Stepwise changes to a nanobody against Flavobacterium TonB

A proline set within a β-strand marks the site studied here on the energy transducer TonB from Flavobacterium. The sequence used may be one domain of the protein. All complexes were modelled, and the binding outcomes drawn from them are predictions rather than measurements.

Target: MALQGNIAGDPKGNTNESTPSFISAIPPIPETPLTPGILEKSPEFPGGINAFIKIVSSRFQTPEIEESNTIKILVYFVVEPDGSITNISVPRSPGFDLDKEAIRVLKSIKTKWELGIYQGQAVRTQYSLPITIQIN

Starting nanobody: EVQLVESGGGLVQTGGSLRLSCTASGSIGSVLYEGWYRQVPGTQYELVAGIFDEDDTFYEDSVKGRFTISRDNAKNTLYLQMNSLKPEDTGMYYCAGYWRSGSHMSWGQGTQVTVSS

Modelled complex:
């Protein structure tokens, strides 16, 4: 939204359409996802992160592993300003194509995240999430 | 909630060492994951090293053999020992963790590490 400096209104204002369609000056929002250390509010999943993890665990398909085991995966993704998640990656995979499975499951979750806030605005936020899945 | 405070950053010459500390306080329960992350301004943060429960550690490739993550449970403190530092290790270092009782990962505010040539 641009500054319209020169459109007259009464008194100086633009009450009839009101106010301006101004264009308030909006601080630049970085294209690179922001880190949580500078956010006023971190992104949140509706019902909390435990609700998200329960959905992931319920949809996660593991290969036939004969031993009882705990699978620990760290995932990265970006929470977008529209509440979707993108750029899903798995910097630590326990093998057995579980990185691909984690990506599949996260993509299947359509629920929108509540957004991170920086300087009063919803921003792209990089998110790191450890997931622990019990096989048994 | 868990609060995290980093310390130990500073200016060091190439080849030098630093030890970062991250002390957790507040409503601390069973830890599930803790990690160190770093960021050069204008970039995404990247994992440096992580530790799951039961001392299951892992490292980003460029720091393997030079950095060691560890935890002292009695002090609720996470450490990153950084040896053989290089200019490309320069950045803001954050600790983060996820506790079983928590609703999200908790993050510290960061400590600056600057490695001069």
């Amino acid at each position: 939204m641009a500054l319209q400096g020169n459109i007259a209104g009464d008194p100086k204002g633009n009450t009839n359409e009101s106010t301006p369609s101004f264009i308030s000056a909006i601080p630049p929002i970085p294209e690179t996802p922001l880190t949580p250390g500078i956010l006023e509010k971190s992104p949140e999943f509706p019902g909390g992160i435990n609700a998200f993890i329960k959905i992931v665990s319920s949809r996660f398909q593991t290969p036939e592993i004969e031993e009882s085991n705990t699978i620990k995966i760290l995932v990265y993704f970006v929470v977008e300003p529209d509440g979707s998640i993108t750029n899903i990656s798995v910097p630590r995979s326990p093998g057995f194509d579980l990185d691909k499975e984690a990506i599949r499951v996260l993509k299947s979750i359509k629920t929108k995240w509540e957004l991170g806030i920086y300087q009063g605005q919803a921003v792209r936020t990089q998110y790191s999430l450890p997931i622990t899945i019990q096989i048994n | 909630e868990v609060q995290l405070v980093e310390s130990g950053g500073g200016l060091v010459q190439t080849g030098g060492s630093l030890r970062l500390s991250c002390t957790a306080s507040g409503s601390i329960g069973s830890v599930l994951y803790e990690g160190w992350y770093r960021q050069v301004p204008g970039t995404q943060y990247e994992l440096v090293a992580g530790i799951f429960d039961e001392d299951d550690t892992f490292y980003e490739d460029s720091v393997k053999g030079r950095f060691t993550i560890s935890r002292d449970n009695a002090k609720n403190t996470l450490y990153l020992q950084m040896n053989s530092l290089k200019p490309e290790d320069t950045g803001m270092y954050y600790c983060a963790g996820y506790w079983r009782s928590g609703s999200h990962m908790s993050w510290g505010q960061g400590t600056q590490v600057t490695v001069s040539s």

Residues are numbered sequentially along each chain, without an antibody numbering scheme. At the start, that proline, target Pro130, lay against binder Tyr33, Phe52, Tyr98 and Met105. Binder CDR2 faced target Lys72 and Arg92, and CDR3 reached a helix bearing Ile49, Asn50 and Ile53. The binder's framework covered target Pro36, Tyr76, Gln126 and Ser128. Every change below was made in the binder.

Step 1. Y33F+F52W+S103Y was predicted to favor complex formation relative to the starting design, and was carried forward. In CDR1, Phe33 kept the contact with target Pro130 but left Leu74, which the larger Trp52 of CDR2 now reached. In CDR3, Ser103 had only grazed target Ile49, whereas Tyr103 lay over Gly47 and Gly48 and formed a backbone hydrogen bond with Ile49. Glycines leave a backbone exposed, which may suit a flat ring, but no single change could be credited.

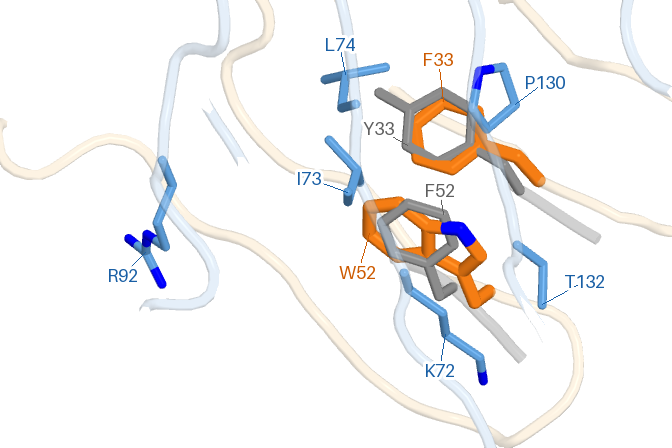
F52W and Y33F near target Lys72, Leu74 and Pro130, with old side chains in gray, new ones in orange and target residues in blue. Here and below, any dashes link polar atoms that lie close in one sampled model; the text goes by what most predictions agree on, which may be fewer bonds.

Step 2. The predicted effect of L32K+H104N on binding was positive, and both changes were kept. Neither leucine nor lysine at CDR1 position 32 touched the target steadily. In CDR3, His104 had rested against target Ser42, while Asn104 donated a hydrogen bond to Glu44. Binder Gly102 and Tyr103 also gained hydrogen bonds, to target Asn50 and the Gly47 backbone, so the small amide may have helped the loop settle.

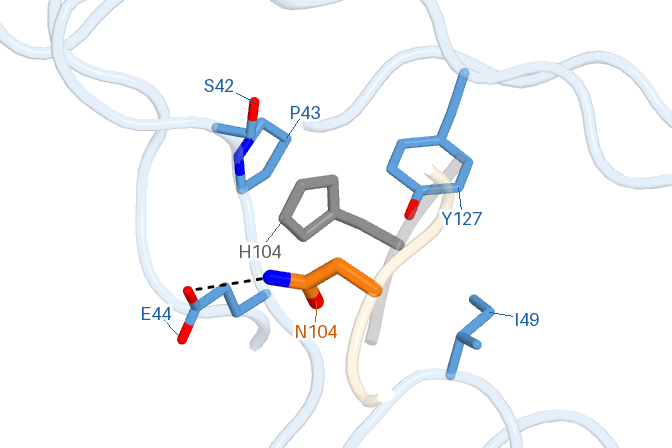
H104N beside target Ser42, Pro43, Glu44 and Tyr127.

Step 3. The G29S+R100D variant was predicted to gain affinity by a large margin and became the best design so far. CDR1 position 29 stayed clear of the target, and CDR3 position 100 kept its backbone hydrogen bond to target Asn50. Binder Trp99 gained a similar bond, and Tyr103 took over the contact with target Glu44 from Asn104. These modest shifts did not explain the size of the gain.

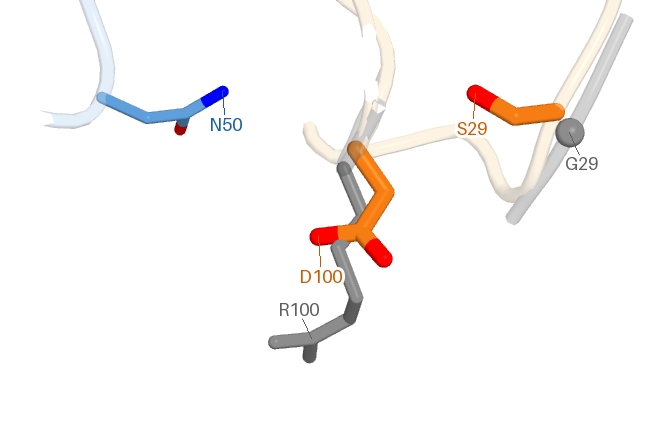
R100D and G29S, shown with target Asn50.

Step 4. E54D+Y98L was computed to be equivalent to the best design so far and was not retained. The shorter Asp54 in CDR2 preserved the salt bridge to target Lys72. In CDR3, Tyr98 had leaned on target Ile53 and hydrogen-bonded to the Pro130 backbone, whereas Leu98 only brushed them. New contacts, including a bond from binder Lys32 to target Asn50, may have offset the loss.

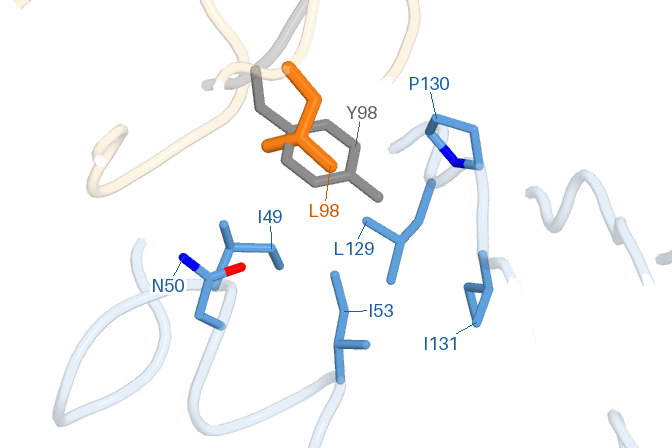
Y98L among target Ile49, Asn50, Ile53 and Pro130.

Step 5. In the predictions, D53I+D56F+Y103R performed far worse than the best design so far and was dropped. No reliable binding mode emerged. Asp53 had made no steady contact, but Asp56 had paired with target Lys72, and Tyr103 had covered the loop from Glu44 to Gly48. Removing two CDR2 acids near a lysine was a plausible cause, though inseparable from the new arginine.

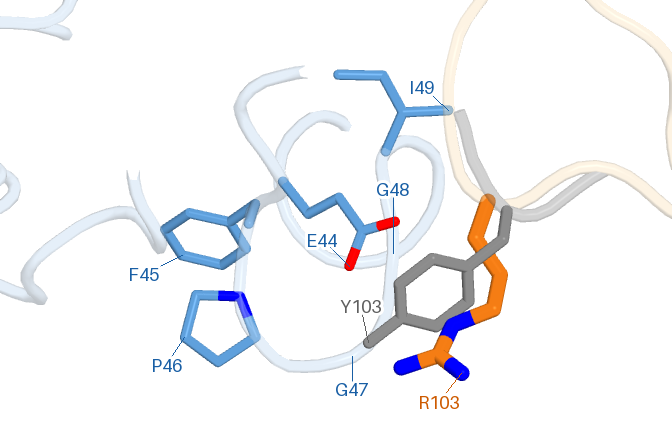
Y103R near target Glu44, Gly47 and Gly48, with the variant laid onto the earlier design's pose.

Step 6. The Y98L+G102A+Y103D form was expected to grip the target about as tightly as the best design so far, which stayed in place. Leu98 rested on target Pro130, and Ala102 lacked the backbone bond that Gly102 had made to Asn50. Asp103 gave up the tyrosine's contacts with the glycine loop but kept the backbone bond to target Ile49. The ring therefore appeared dispensable in this combination.

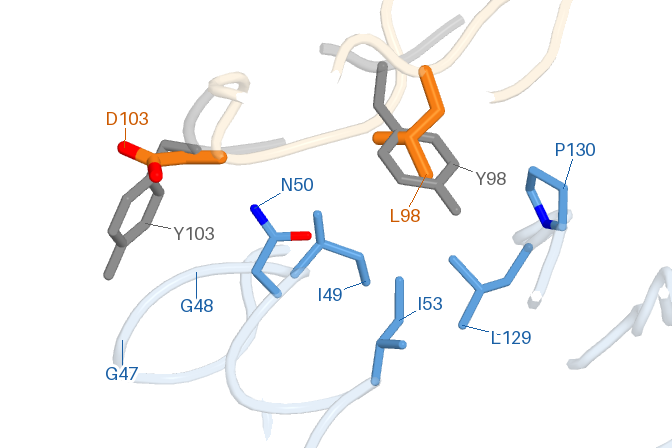
Y103D and Y98L with target Gly47, Gly48, Ile49 and Pro130.

Step 7. F33L+G102L was predicted to strongly disfavor complex formation and was discarded. The variant could not be placed on the target with any certainty. Phe33 had lain against target Pro130, and aromatic faces generally stack well on proline rings. Losing that face could have been responsible, as could crowding by a leucine where Gly102 had approached target Asn50.

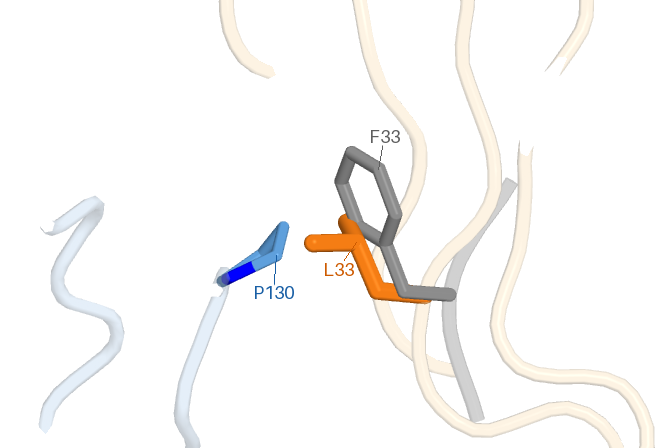
F33L beside target Pro130, with the variant laid onto the earlier design's pose.

Step 8. The computed effect of F33G+E54S+Y103D was strongly negative, so it was set aside. The model gave no dependable complex. The changes removed the ring at target Pro130, a salt bridge to Lys72 and the cover over the glycine loop. Because Y103D had been tolerated in step 6, suspicion fell mainly on positions 33 and 54.

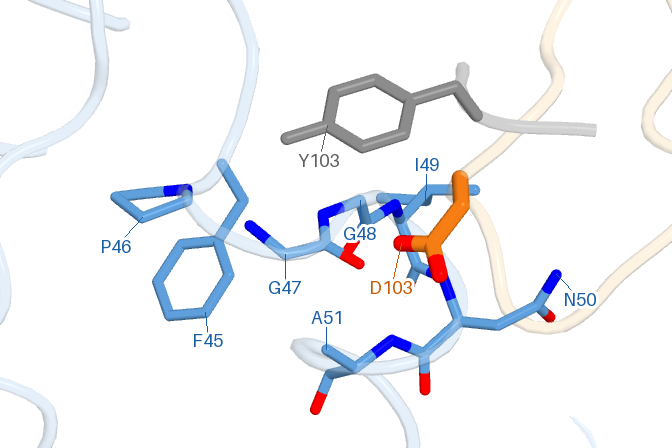
Y103D near target Gly47, Gly48 and Ile49, with the variant laid onto the earlier design's pose.

Step 9. The F58D+Y98L variant was predicted to gain affinity and became the best design so far. In CDR2, Phe58 had lain against target Leu74 and Arg92, while Asp58 formed a salt bridge with Arg92. Leu98 again sat on target Pro130, and binder Lys32 bonded to Asn50 as Trp99 and Gly102 released it. Since Y98L had appeared in two neutral variants, the new charge pair was the likelier source of the gain, although it was not tested alone.

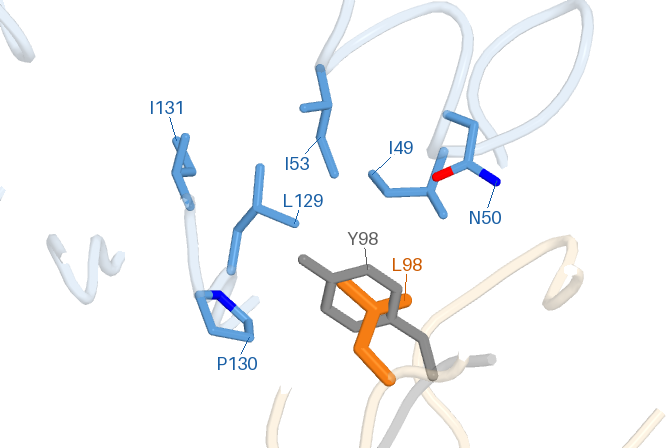
Y98L with target Ile49, Ile53 and Pro130.

Step 10. Y59D+D100Y was computed to be equivalent to the best design so far and was not kept. Tyr59 in CDR2 had skimmed target Arg92, and Asp59 bonded to it through its own backbone. Tyr100 retained the backbone bond to target Asn50. Neither new side chain engaged the target, consistent with the unchanged outcome.

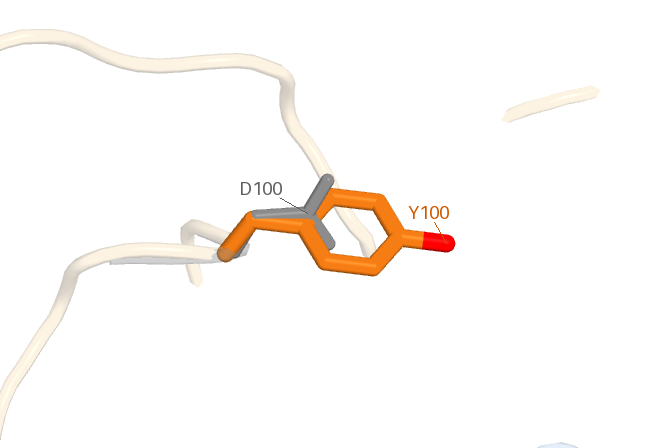
D100Y, with no target residue close enough to be drawn.

Step 11. Y103S+N104H performed worse in the predictions than the best design so far and was dropped. Ser103 bonded to target Glu44 and the Ile49 backbone but no longer covered the glycines. Asn104 had by now come to link target Tyr127 and the Pro43 backbone, whereas His104 turned to Ser42 and Glu44. The salt bridge from binder Asp58 to target Arg92 also disappeared, so the cost may have extended beyond CDR3.

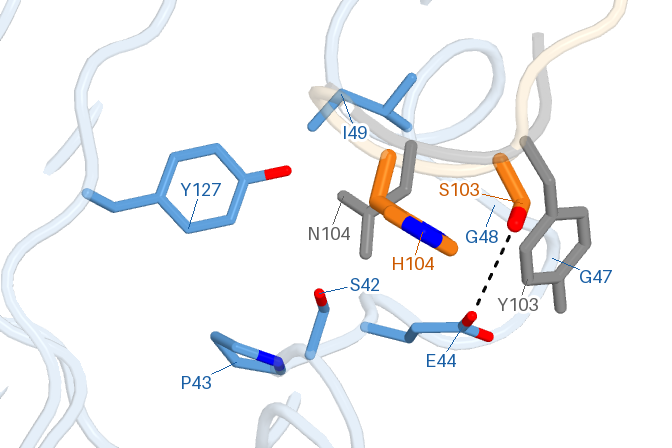
Y103S and N104H with target Ser42, Pro43, Glu44 and Tyr127.

Step 12. The F33H+L98N+Y103F form was expected to grip the target far less tightly and was rejected. His33 and Asn98 still touched target Pro130, but surrounded this nonpolar ring with more polar groups. Phe103 moved from the glycine loop to target Ile53 and lost all the tyrosine's hydrogen bonds, including the backbone bond to Ile49. Either the added polarity or the displaced loop could have accounted for the decline.

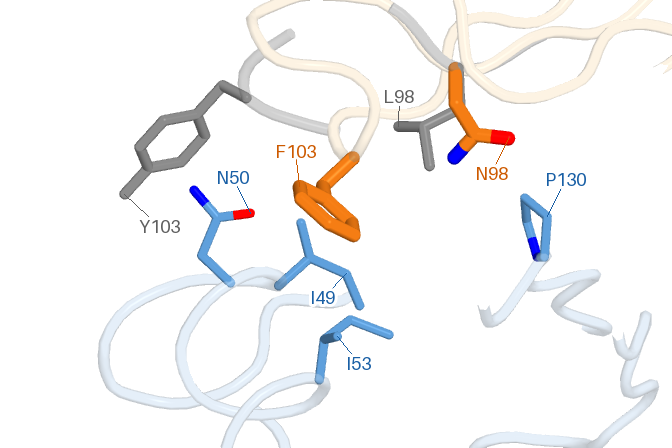
Y103F and L98N near target Ile49, Ile53 and Pro130, with the old binder laid onto the new pose.

Step 13. K32R+D56M seemed to leave predicted complex formation unaffected and was not adopted. Arg32 bonded to target Asn50 as the lysine had. Met56 replaced a salt bridge to target Lys72 with simple side-chain contact, perhaps at little cost because binder Asp53 and Glu54 remained nearby.

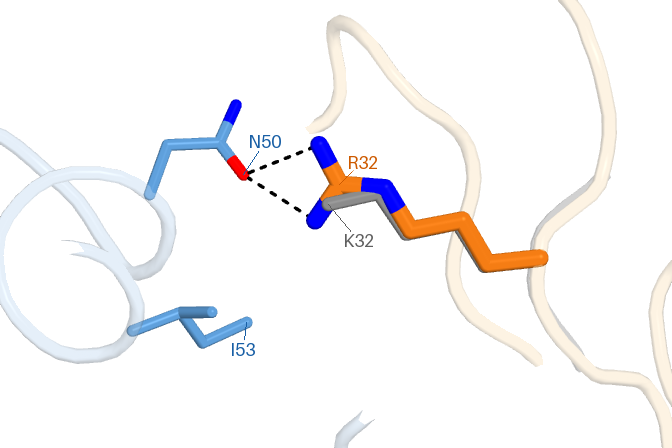
K32R beside target Asn50 and Ile53.

Step 14. The modelled effect of G102S+Y103S was neutral, and the best design so far stood. Ser102, like the glycine, only grazed target Ile49 and Asn50. Ser103 lost the ring contacts but held the backbone bond to Ile49. Tolerance of Y103S here suggested that the decline in step 11 owed more to N104H.

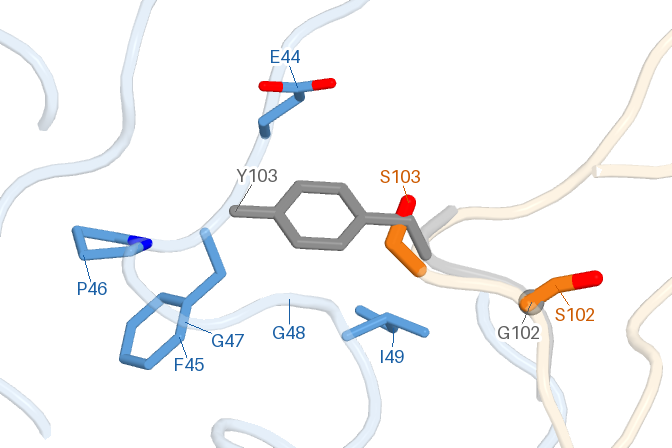
Y103S and G102S along the target segment from Glu44 to Ile49.

Step 15. The W52D+L98K variant was predicted to lose much of its affinity and was discarded. No convincing bound arrangement was found. Trp52 had spanned target Lys72, Ile73, Pro130 and Ile131, and Leu98 had also touched Pro130. Placing two charges against this largely nonpolar patch probably made it costly to bury.

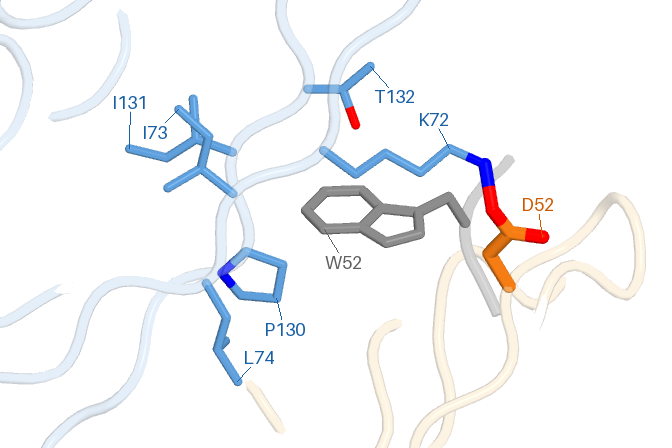
W52D with target Lys72, Ile73, Pro130 and Ile131.

Step 16. D100V+S101T was computed to be equivalent to the best design so far and was not retained. Val100 kept the backbone bond to target Asn50, and Thr101 came just within reach of that residue, which Ser101 had not steadily touched. Aspartate, tyrosine and valine thus all served at position 100, so the gain in step 3 may have come from removing the arginine or from G29S.

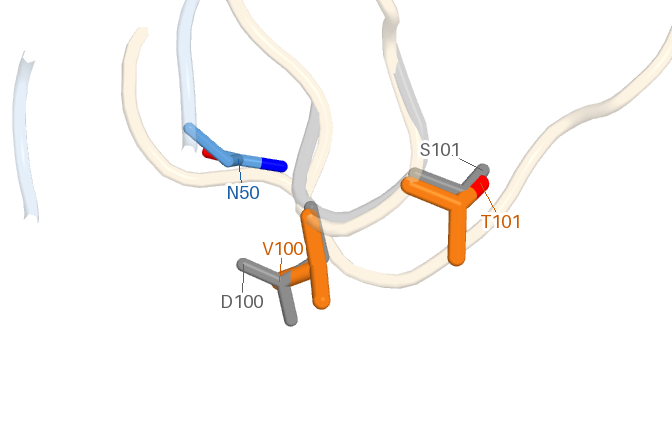
D100V and S101T near target Asn50.

The best design overall came from step 9 and carried G29S+L32K+Y33F+F52W+F58D+Y98L+R100D+S103Y+H104N. It was predicted to bind far better than the starting nanobody, through a confidently modelled interface.

Final nanobody: EVQLVESGGGLVQTGGSLRLSCTASGSISSVKFEGWYRQVPGTQYELVAGIWDEDDTDYEDSVKGRFTISRDNAKNTLYLQMNSLKPEDTGMYYCAGLWDSGYNMSWGQGTQVTVSS

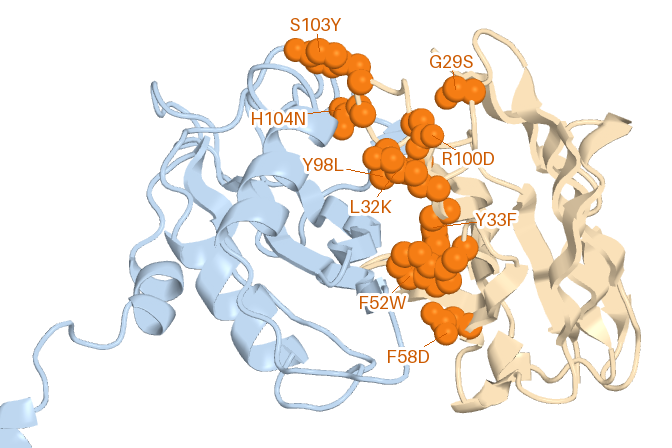
The final complex, with the target in pale blue, the binder in pale orange and side chains that differ from the start as orange spheres.

The predictions favored a hydrophobic cover for target Pro130, built from binder Phe33, Trp52 and leucine or tyrosine at 98. Every variant that replaced Phe33 or put charged or small polar residues in this cluster fared far worse, though always alongside other changes. They also favored acidic CDR2 residues facing the target's basic ones, with Asp58 at Arg92 and Asp53, Glu54 and Asp56 around Lys72. Asp56 could be spared, but removing several acids together appeared risky.

In CDR3, the predictions favored Asn104 against target Tyr127, a small residue at 102, and preserved backbone bonds from position 100 to target Asn50 and from 103 to Ile49. Tyrosine, serine and aspartate were each tolerated at 103, while arginine and phenylalanine occurred only in much poorer variants. Binder framework residues Tyr37, Gln44, Tyr45, Leu47 and Trp107 completed the interface but were never varied, so their requirements remained untested.